A tryptophan near the C-terminus of the target, a quercetin dioxygenase-like cupin family protein from Actinomycetes, marked the site addressed by a nanobody (VHH) binder.

Target sequence: MRVTETPNAVMTTYASPTQGSQELSVWRVEMKATAQGPVHVVDSEQVWTGLSGHARISLGTEELELKAGEALVLPAGVERQVTATEDFTAVVSGYGHAKVSVPGEDTDRGTPPWIS

Starting binder: ELQLVESGGGLVQAGGSLTVSCAASGSISSIFIMGWSRQAPGKERELVAEINSDGSTRYADTVKGRFTISRDNAKNTLYLQMNSLKPEDTAMYYCAAGLWFSTSDDGYDYWGQGTQVTVSG

Predicted complex (target, then binder):
């Protein structure tokens, strides 16, 4: 398993194209209470499955919540921001060649290291 | 935590060449961008060159064609090859790194202590 630390989260990659998959990546997200990820867009679908704790997810104009035992589909092309309201963990499934963009930047940032 | 340590600075004659290096250690897996900035005495710090995680590069106009930034991922080391050096290139050269989803305004979260480059003549 590969571990990537960001300012807001610890990402543990379980499966990805560099680890032998063809299409999918699966990783765990760990966020401390009060951690807030950036507003960003992904060019492909992701499924977020809650394992523990609680997060609030801004998705376009909606505010959603994710807790243990629940799953949410985050569609391609919609701005999202994840905020951990308590220590939070989830498993995310998505496209292994996903491209991520940040609003206000002219080009995408490519595929994050926890996805590829 | 990510740490950056520069080396390779020194005194060189105008028209000469020098390579400065930056060794990265610690939490390096989330680096999105790395770069070199420089600060001459009495001047503001300026970006010299940067390299993204996809290998794409950008350069300040004042160094284009003379400087080359590169990264050795196996050694976690950033390089700046400086050719055709001029006295105005004299500065402290700083290595910097920005993480994926940086929280800083300029995109760079970590800075080294710098290495001095002095171009005489």
């Amino acid at each position: 398993m590969r571990v990537t630390e960001t300012p807001n989260a610890v990402m543990t990659t379980y499966a990805s194209p560099t680890q032998g998959s063809q299409e999918l990546s699966v990783w765990r997200v760990e966020m401390k209470a009060t951690a807030q990820g950036p507003v960003h867009v992904v060019d492909s679908e992701q499924v977020w499955t809650g394992l523990s704790g609680h997060a609030r997810i801004s998705l376009g104009t909606e505010e959603l919540e994710l807790k243990a035992g629940e799953a949410l589909v985050l569609p391609a092309g919609v701005e999202r921001q994840v905020t951990a309201t308590e220590d939070f963990t989830a498993v995310v499934s998505g496209y292994g060649h996903a491209k991520v963009s940040v609003p206000g930047e002219d080009t995408d940032r490519g595929t994050p290291p926890w996805i590829s | 935590e990510l740490q950056l340590v520069e080396s390779g600075g020194g005194l060189v004659q105008a028209g000469g060449s020098l390579t400065v290096s930056c060794a990265a250690s610690g939490s390096i897996s989330s680096i999105f961008i790395m770069g070199w900035s420089r600060q001459a005495p009495g001047k503001e710090r300026e970006l010299v060159a940067e390299i993204n995680s996809d290998g794409s590069t950008r350069y300040a106009d004042t160094v284009k064609g003379r400087f080359t930034i590169s990264r050795d991922n196996a050694k976690n080391t950033l390089y700046l090859q400086m050719n055709s050096l001029k006295p105005e290139d004299t500065a402290m050269y700083y290595c910097a790194a920005g993480l994926w989803f940086s929280t800083s305004d300029d995109g760079y979260d970590y800075w080294g202590q710098g290495t001095q480059v002095t171009v005489s003549g």

All structures and binding outcomes were computed, not measured.

In the starting model this tryptophan, Trp114, met the binder's CDR3 residues Trp100 and Phe101, while CDR1 lay against the target's N-terminal segment and Arg109. Each variant was made from the best design so far, termed the parent, and compared with it. All mutations were in the binder.

## Variant 1

Phe32→Trp/Leu99→Pro/Phe101→Tyr changed three hydrophobic residues. Phe32 had rested on target Arg109, Leu99 on target Pro7, and Phe101 among target Pro38, His40, Val100 and Trp114. In predicted binding, the variant was inferior to the parent. It could not be placed reliably on the target. Proline may have distorted CDR3, or the larger aromatics may have fitted poorly, but these effects were not separable.

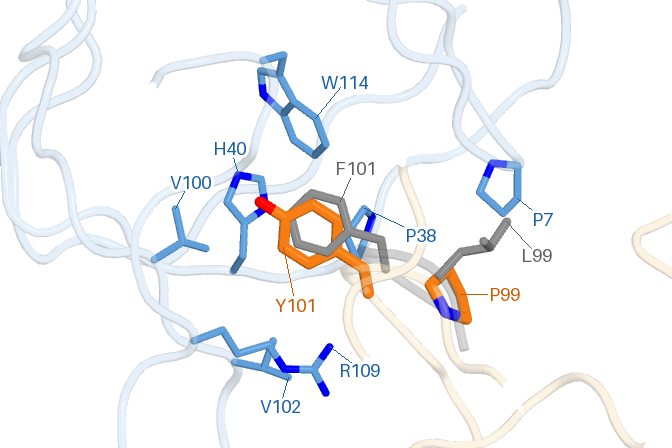
Phe101→Tyr and Leu99→Pro, with old side chains gray, new ones orange and target residues, including Pro7, Pro38, His40 and Trp114, blue. Each close-up shows one of several predicted models, with close polar atoms joined by dashes; some don't hold up in repeat predictions, and the text doesn't count them.

## Variant 2

Ser27→Arg/Ser29→Gln/Phe32→Glu altered CDR1, where Ser27 had hydrogen-bonded to target Glu5, Ser29 to the target Val3 backbone, and Phe32 had leaned on target Arg109. Computed binding strength seemed level with that of the parent, which was kept. Arg27 lay against target Val3 and Glu5, Gln29 preserved the backbone bond, and Glu32 had no lasting partner. Gains elsewhere, including a hydrogen bond from binder Tyr110 to target Glu5, may have offset the lost aromatic contact.

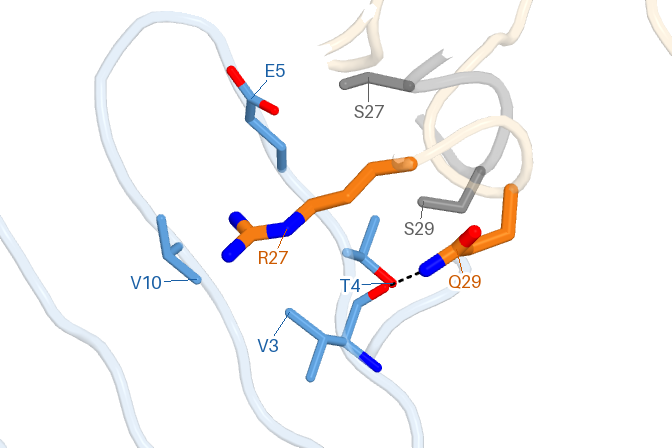
Ser29→Gln and Ser27→Arg beside target Val3, Thr4 and Glu5.

## Variant 3

Gly107→Arg added a long, cationic side chain at a CDR3 position with no persistent target contact. With this mutation, the binder was predicted to bind more tightly, and it became the parent. Arg107 formed a salt bridge with target Glu105. Binder Ser30 and Phe101 also settled against target Thr6, and the Phe101 backbone hydrogen-bonded to target Asn8. The charge pair probably anchored CDR3 and helped seat the rest of the interface.

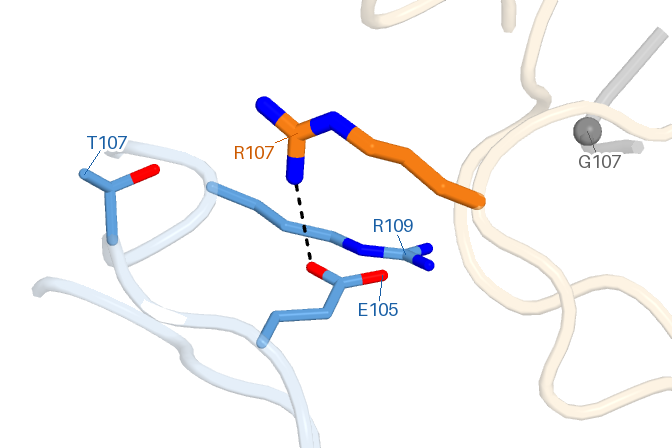
Gly107→Arg with target Glu105, Thr107 and Arg109.

## Variant 4

Phe32→Gln/Phe101→Tyr/Arg107→Met replaced the ring on target Arg109, the ring beside target Pro38 and Trp114, and the partner of target Glu105. Modeling suggested that the binder lost much of its affinity, and no dependable binding geometry emerged. Methionine cannot form the salt bridge, and a tyrosine hydroxyl can be costly to bury, but no single mutation could be blamed.

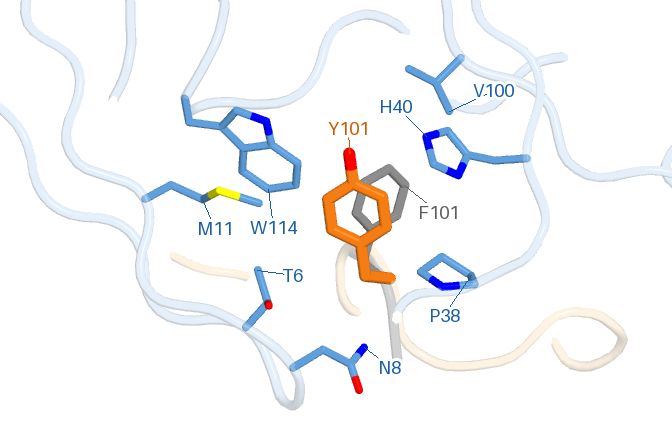
Phe101→Tyr among target Thr6, Asn8, Pro38, His40 and Trp114.

## Variant 5

Next came Phe32→Tyr/Trp100→Leu/Asp106→Gln. Phe32 had lain on target Arg109, which Asp106 only grazed, while Trp100 had covered target Val100 and the loop from Arg109 to Trp114. The predicted outcome was a steep decline in binding. The model left the binder's position uncertain. Loss of the broad indole surface was a plausible cause, although this variant did not isolate it.

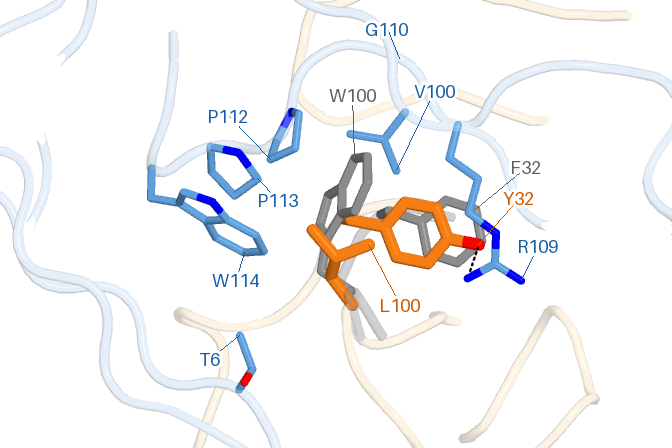
Trp100→Leu and Phe32→Tyr with target Arg109, Pro112, Pro113 and Trp114.

## Variant 6

Phe101→Trp enlarged the ring lying among target Thr6, Pro38, His40, Val100 and Trp114. The mutation made the binder superior to the parent in modeled binding and was carried forward. Trp101 kept the backbone bond to target Asn8 and most earlier contacts, giving up target Val100 but extending over target Asn8, Ala9, Met11, Gly37 and Trp48. Binder Thr103 gained hydrogen bonds to target Asn8 and the Gln36 backbone. The indole apparently filled a largely nonpolar pocket that phenylalanine had only partly occupied.

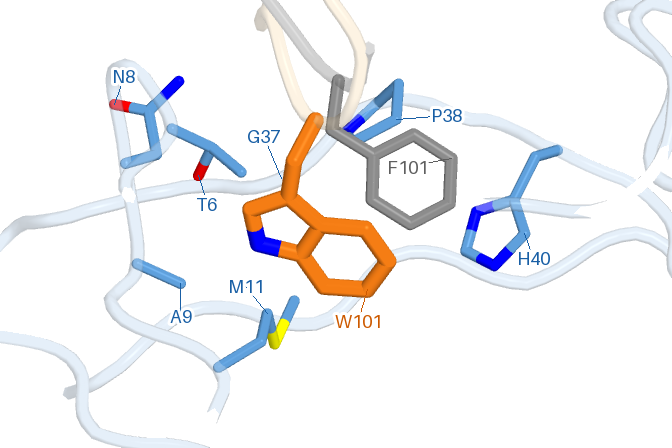
Phe101→Trp among target Thr6, Asn8, Ala9, Met11, Pro38 and His40.

## Variant 7

Leu99→Lys put a charge where leucine had rested on target Pro7. Predicted binding strength was far lower than for the parent, and the complex had no well-defined arrangement. A proline ring offers nonpolar surface and no countercharge, so lysine was probably expensive to desolvate there.

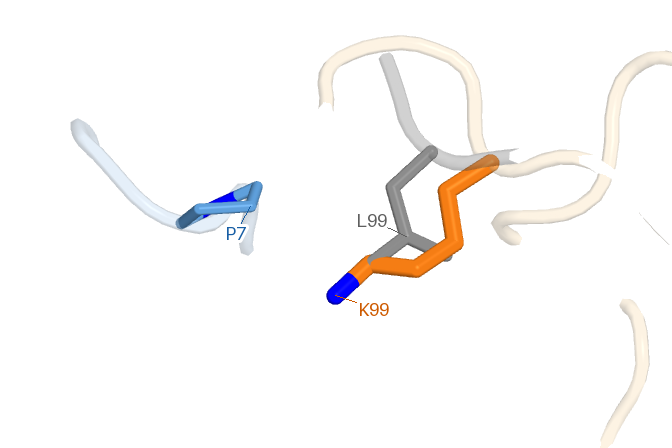
Leu99→Lys next to target Pro7.

## Variant 8

Ser53→Asp changed a CDR2 residue that had not engaged the target consistently. The resulting binder was expected to bind about as before, and the parent was retained. Asp53 likewise found no partner, although binder Trp101 picked up a contact with target Val82. The position probably lay too far from the target for the charge to matter.

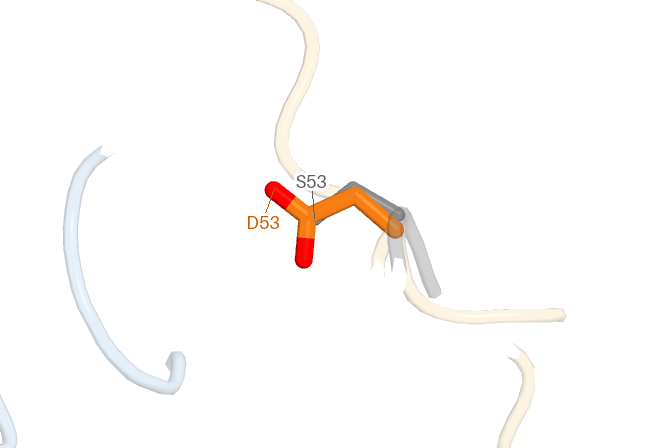
Ser53→Asp, with no target residue near enough to be drawn.

## Variant 9

Arg107→Tyr exchanged the salt-bridge partner of target Glu105 for a neutral aromatic. Modeling suggested a large loss of affinity and yielded no trustworthy placement of the binder. Together with the earlier comparison against glycine, this implied that arginine contributed through its charge and reach, for which bulk was no substitute.

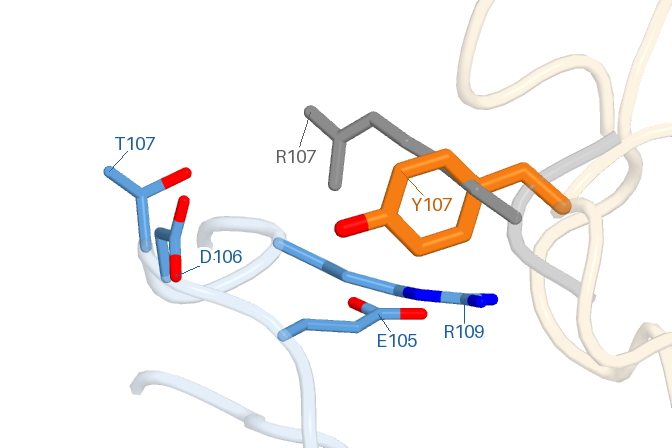
Arg107→Tyr with target Glu105, Asp106, Thr107 and Arg109.

## Variant 10

Asp106→Trp was introduced where the binder had only brushed target Arg109. The computed outcome was a decline in binding. Trp106 made no stable target contact, and binder Thr103 lost its hydrogen bonds to target Asn8 and Gln36, lying against target Gly37 instead. The bulky ring may have disturbed the shape of CDR3 while adding nothing to the interface.

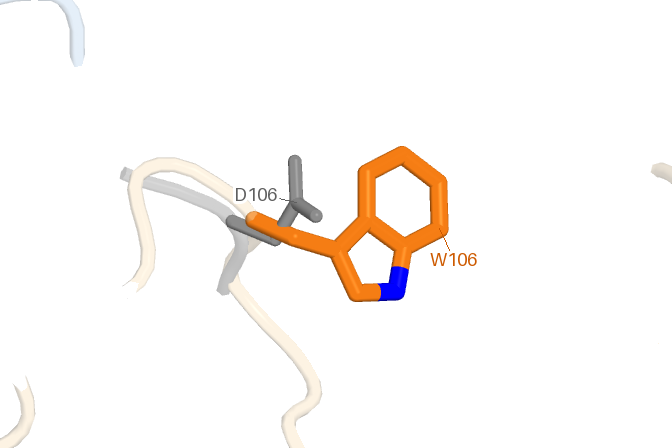
Asp106→Trp, with no target residue within drawing distance.

## Variant 11

Ser30→Lys lengthened a CDR1 residue that had hydrogen-bonded to the target Glu5 backbone and sat against target Thr6. In predicted binding, the variant was far inferior to the parent. Lys30 kept the bond but left target Thr6, and binder Leu99, Trp101 and Thr103 lost contacts with target Pro7, Trp48 and Asn8, respectively. A new salt bridge from binder Asp54 to target Lys99 and a hydrogen bond from binder Arg107 to target Thr107 did not compensate. Lysine probably needed more room than was available and shifted the whole binder.

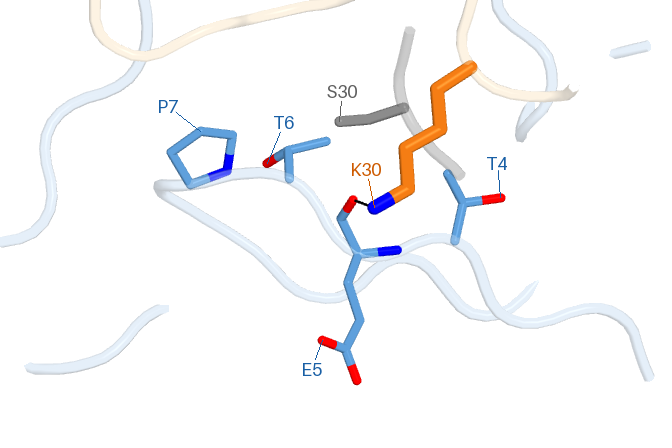
Ser30→Lys beside target Thr4, Glu5, Thr6 and Pro7.

## Variant 12

Trp101→Gly removed the side chain from the pocket lined by target Met11, Pro38, His40, Trp48 and Trp114. Modeled binding strength seemed lower than for the parent. Gly101 retained only the backbone bond to target Asn8, and binder Thr103 lost its hydrogen bonds while moving against target Pro38. The indole thus appeared both to fill the pocket and to position the adjoining loop.

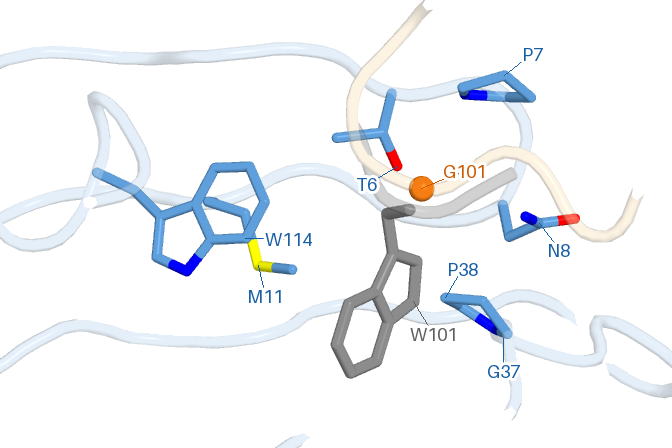
Trp101→Gly with target Asn8, Met11, Pro38 and Trp114.

## Variant 13

Trp100→Glu replaced the ring spread across target Val100 and the Arg109 to Trp114 loop. Once mutated, the binder was predicted to bind much more loosely. Glu100 made only marginal contact with target Pro7, binder Trp101 parted from target Ala9, and binder Thr103 lost its hydrogen bonds. A carboxylate presumably could not stand in for a flat, nonpolar face against the loop's prolines and tryptophan.

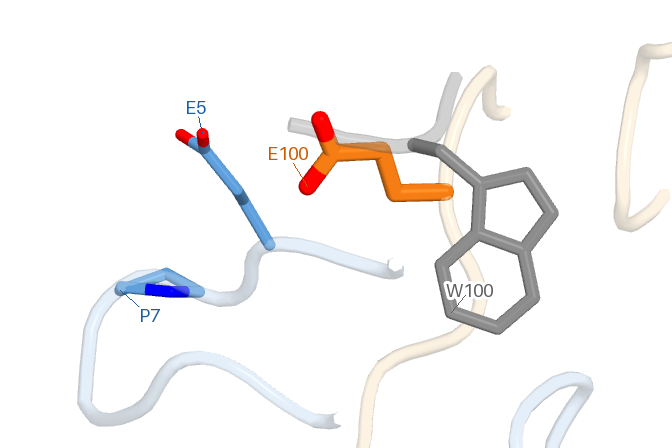
Trp100→Glu near target Glu5 and Pro7, with the old binder laid onto the new pose.

## Variant 14

Phe32→Asp placed an acid where the phenyl ring had lain on target Arg109. Modeling suggested that the binder lost affinity. Yet Asp32 stayed against that arginine and added a salt bridge to it, so the contacts did not explain the result. An exposed ion pair may have been worth less than aromatic packing, a loss that accompanying mutations could have masked for Glu32 in variant 2.

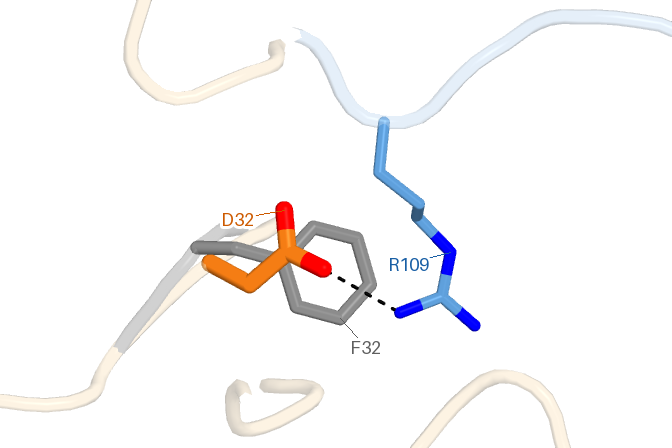
Phe32→Asp beside target Arg109.

## Variant 15

Phe32→Tyr/Thr103→Arg/Arg107→Leu altered the ring on target Arg109, the threonine bonded to target Asn8 and Gln36, and the arginine paired with target Glu105. The expected outcome was a sharp decline in binding. Tyr32 added a hydrogen bond to target Arg109, but Arg103 kept only the bond to the target Gln36 backbone, and Leu107 scarcely reached target Glu105. Binder Trp101 shifted from target Asn8, Ala9 and Met11 toward target Val100. The missing salt bridge and crowding at the pocket rim may both have contributed.

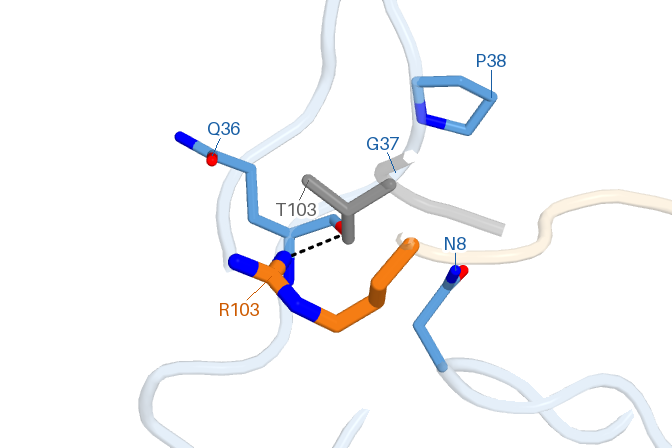
Thr103→Arg with target Asn8, Gln36, Gly37 and Pro38.

## Variant 16

Trp101→Leu substituted a smaller, aliphatic side chain for the indole that had reached target Met11, His40 and Trp48. The binder was computed to be inferior to the parent. Leu101 held the backbone bond to target Asn8 but lay against only target Pro38 and Trp114, and the hydrogen bonds of binder Thr103 disappeared. Hydrophobicity alone seemed insufficient: like phenylalanine and glycine, leucine probably left the pocket underfilled.

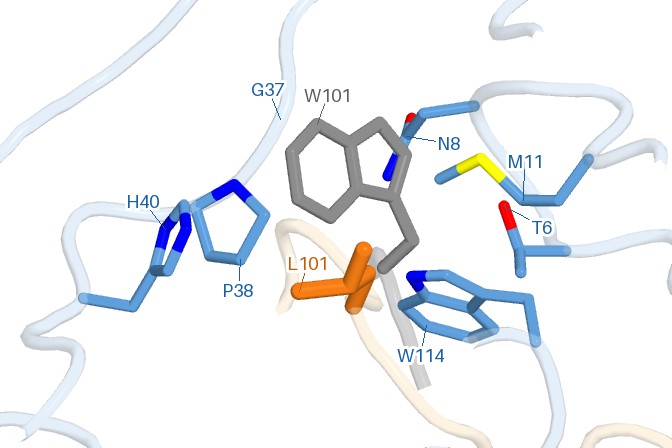
Trp101→Leu among target Met11, Pro38, His40 and Trp114.

## Variant 17

Asn52→Gln/Ser56→Arg/Asp106→Glu lengthened two CDR2 residues without stable target contacts and the CDR3 residue at the fringe of target Arg109. Predicted binding strength was higher than for the parent, and all three mutations were kept. Arg56 formed a salt bridge with target Asp108 and hydrogen-bonded to its backbone. Gln52 skimmed target Thr107 to Gly110, Glu106 remained peripheral, and binder Trp101 reached target Val82. The new charge pair offered a plausible explanation, but none of these mutations was tested alone.

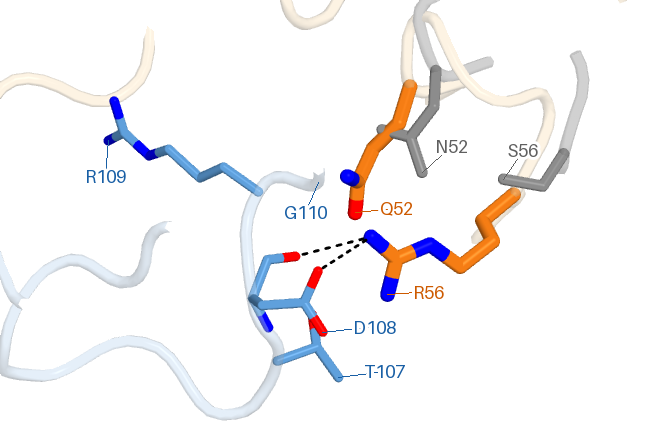
Ser56→Arg and Asn52→Gln with target Thr107, Asp108, Arg109 and Gly110.

## Final design and target preferences

Variant 17 was the best design, with far stronger predicted binding than the starting binder. It carried Asn52→Gln/Ser56→Arg/Phe101→Trp/Asp106→Glu/Gly107→Arg, and its interface was modeled with confidence.

Final binder: ELQLVESGGGLVQAGGSLTVSCAASGSISSIFIMGWSRQAPGKERELVAEIQSDGRTRYADTVKGRFTISRDNAKNTLYLQMNSLKPEDTAMYYCAAGLWWSTSDERYDYWGQGTQVTVSG

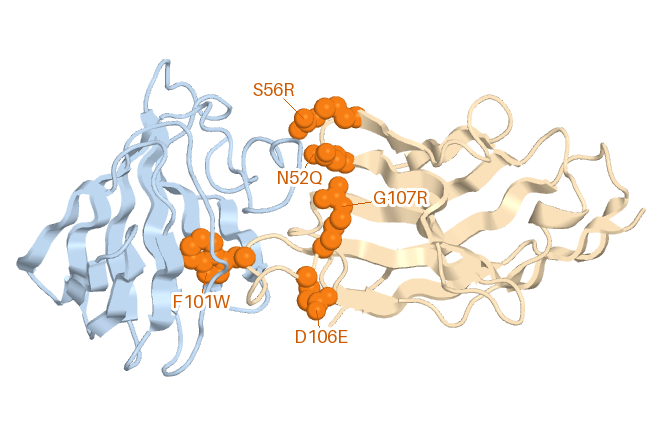
The final complex, with the target pale blue, the binder pale orange and side chains that differ from the start as orange spheres.

The predictions favored a binder built around adjacent tryptophans, with Trp100 covering the target's Arg109 to Trp114 loop and Trp101 filling the pocket around target Met11, Pro38, His40 and Trp48. Around this core they favored a small polar residue at binder position 30 against the target's Glu5 and Thr6, an aromatic ring at 32 on target Arg109, and a nonpolar side chain at 99 on target Pro7. A compact hydrogen-bonding residue at binder position 103 appeared to suit target Asn8 and Gln36. At the rim, binder Arg107 paired favorably with target Glu105, as probably did binder Arg56 with target Asp108.

The models disfavored shrinking either tryptophan, placing lysine at binder position 30 or 99, removing the charge at 107, or adding a bulky aromatic at 106. Salt bridges accompanied predicted gains where they recruited previously idle positions, but not where one came at the cost of an aromatic ring already in contact with the target.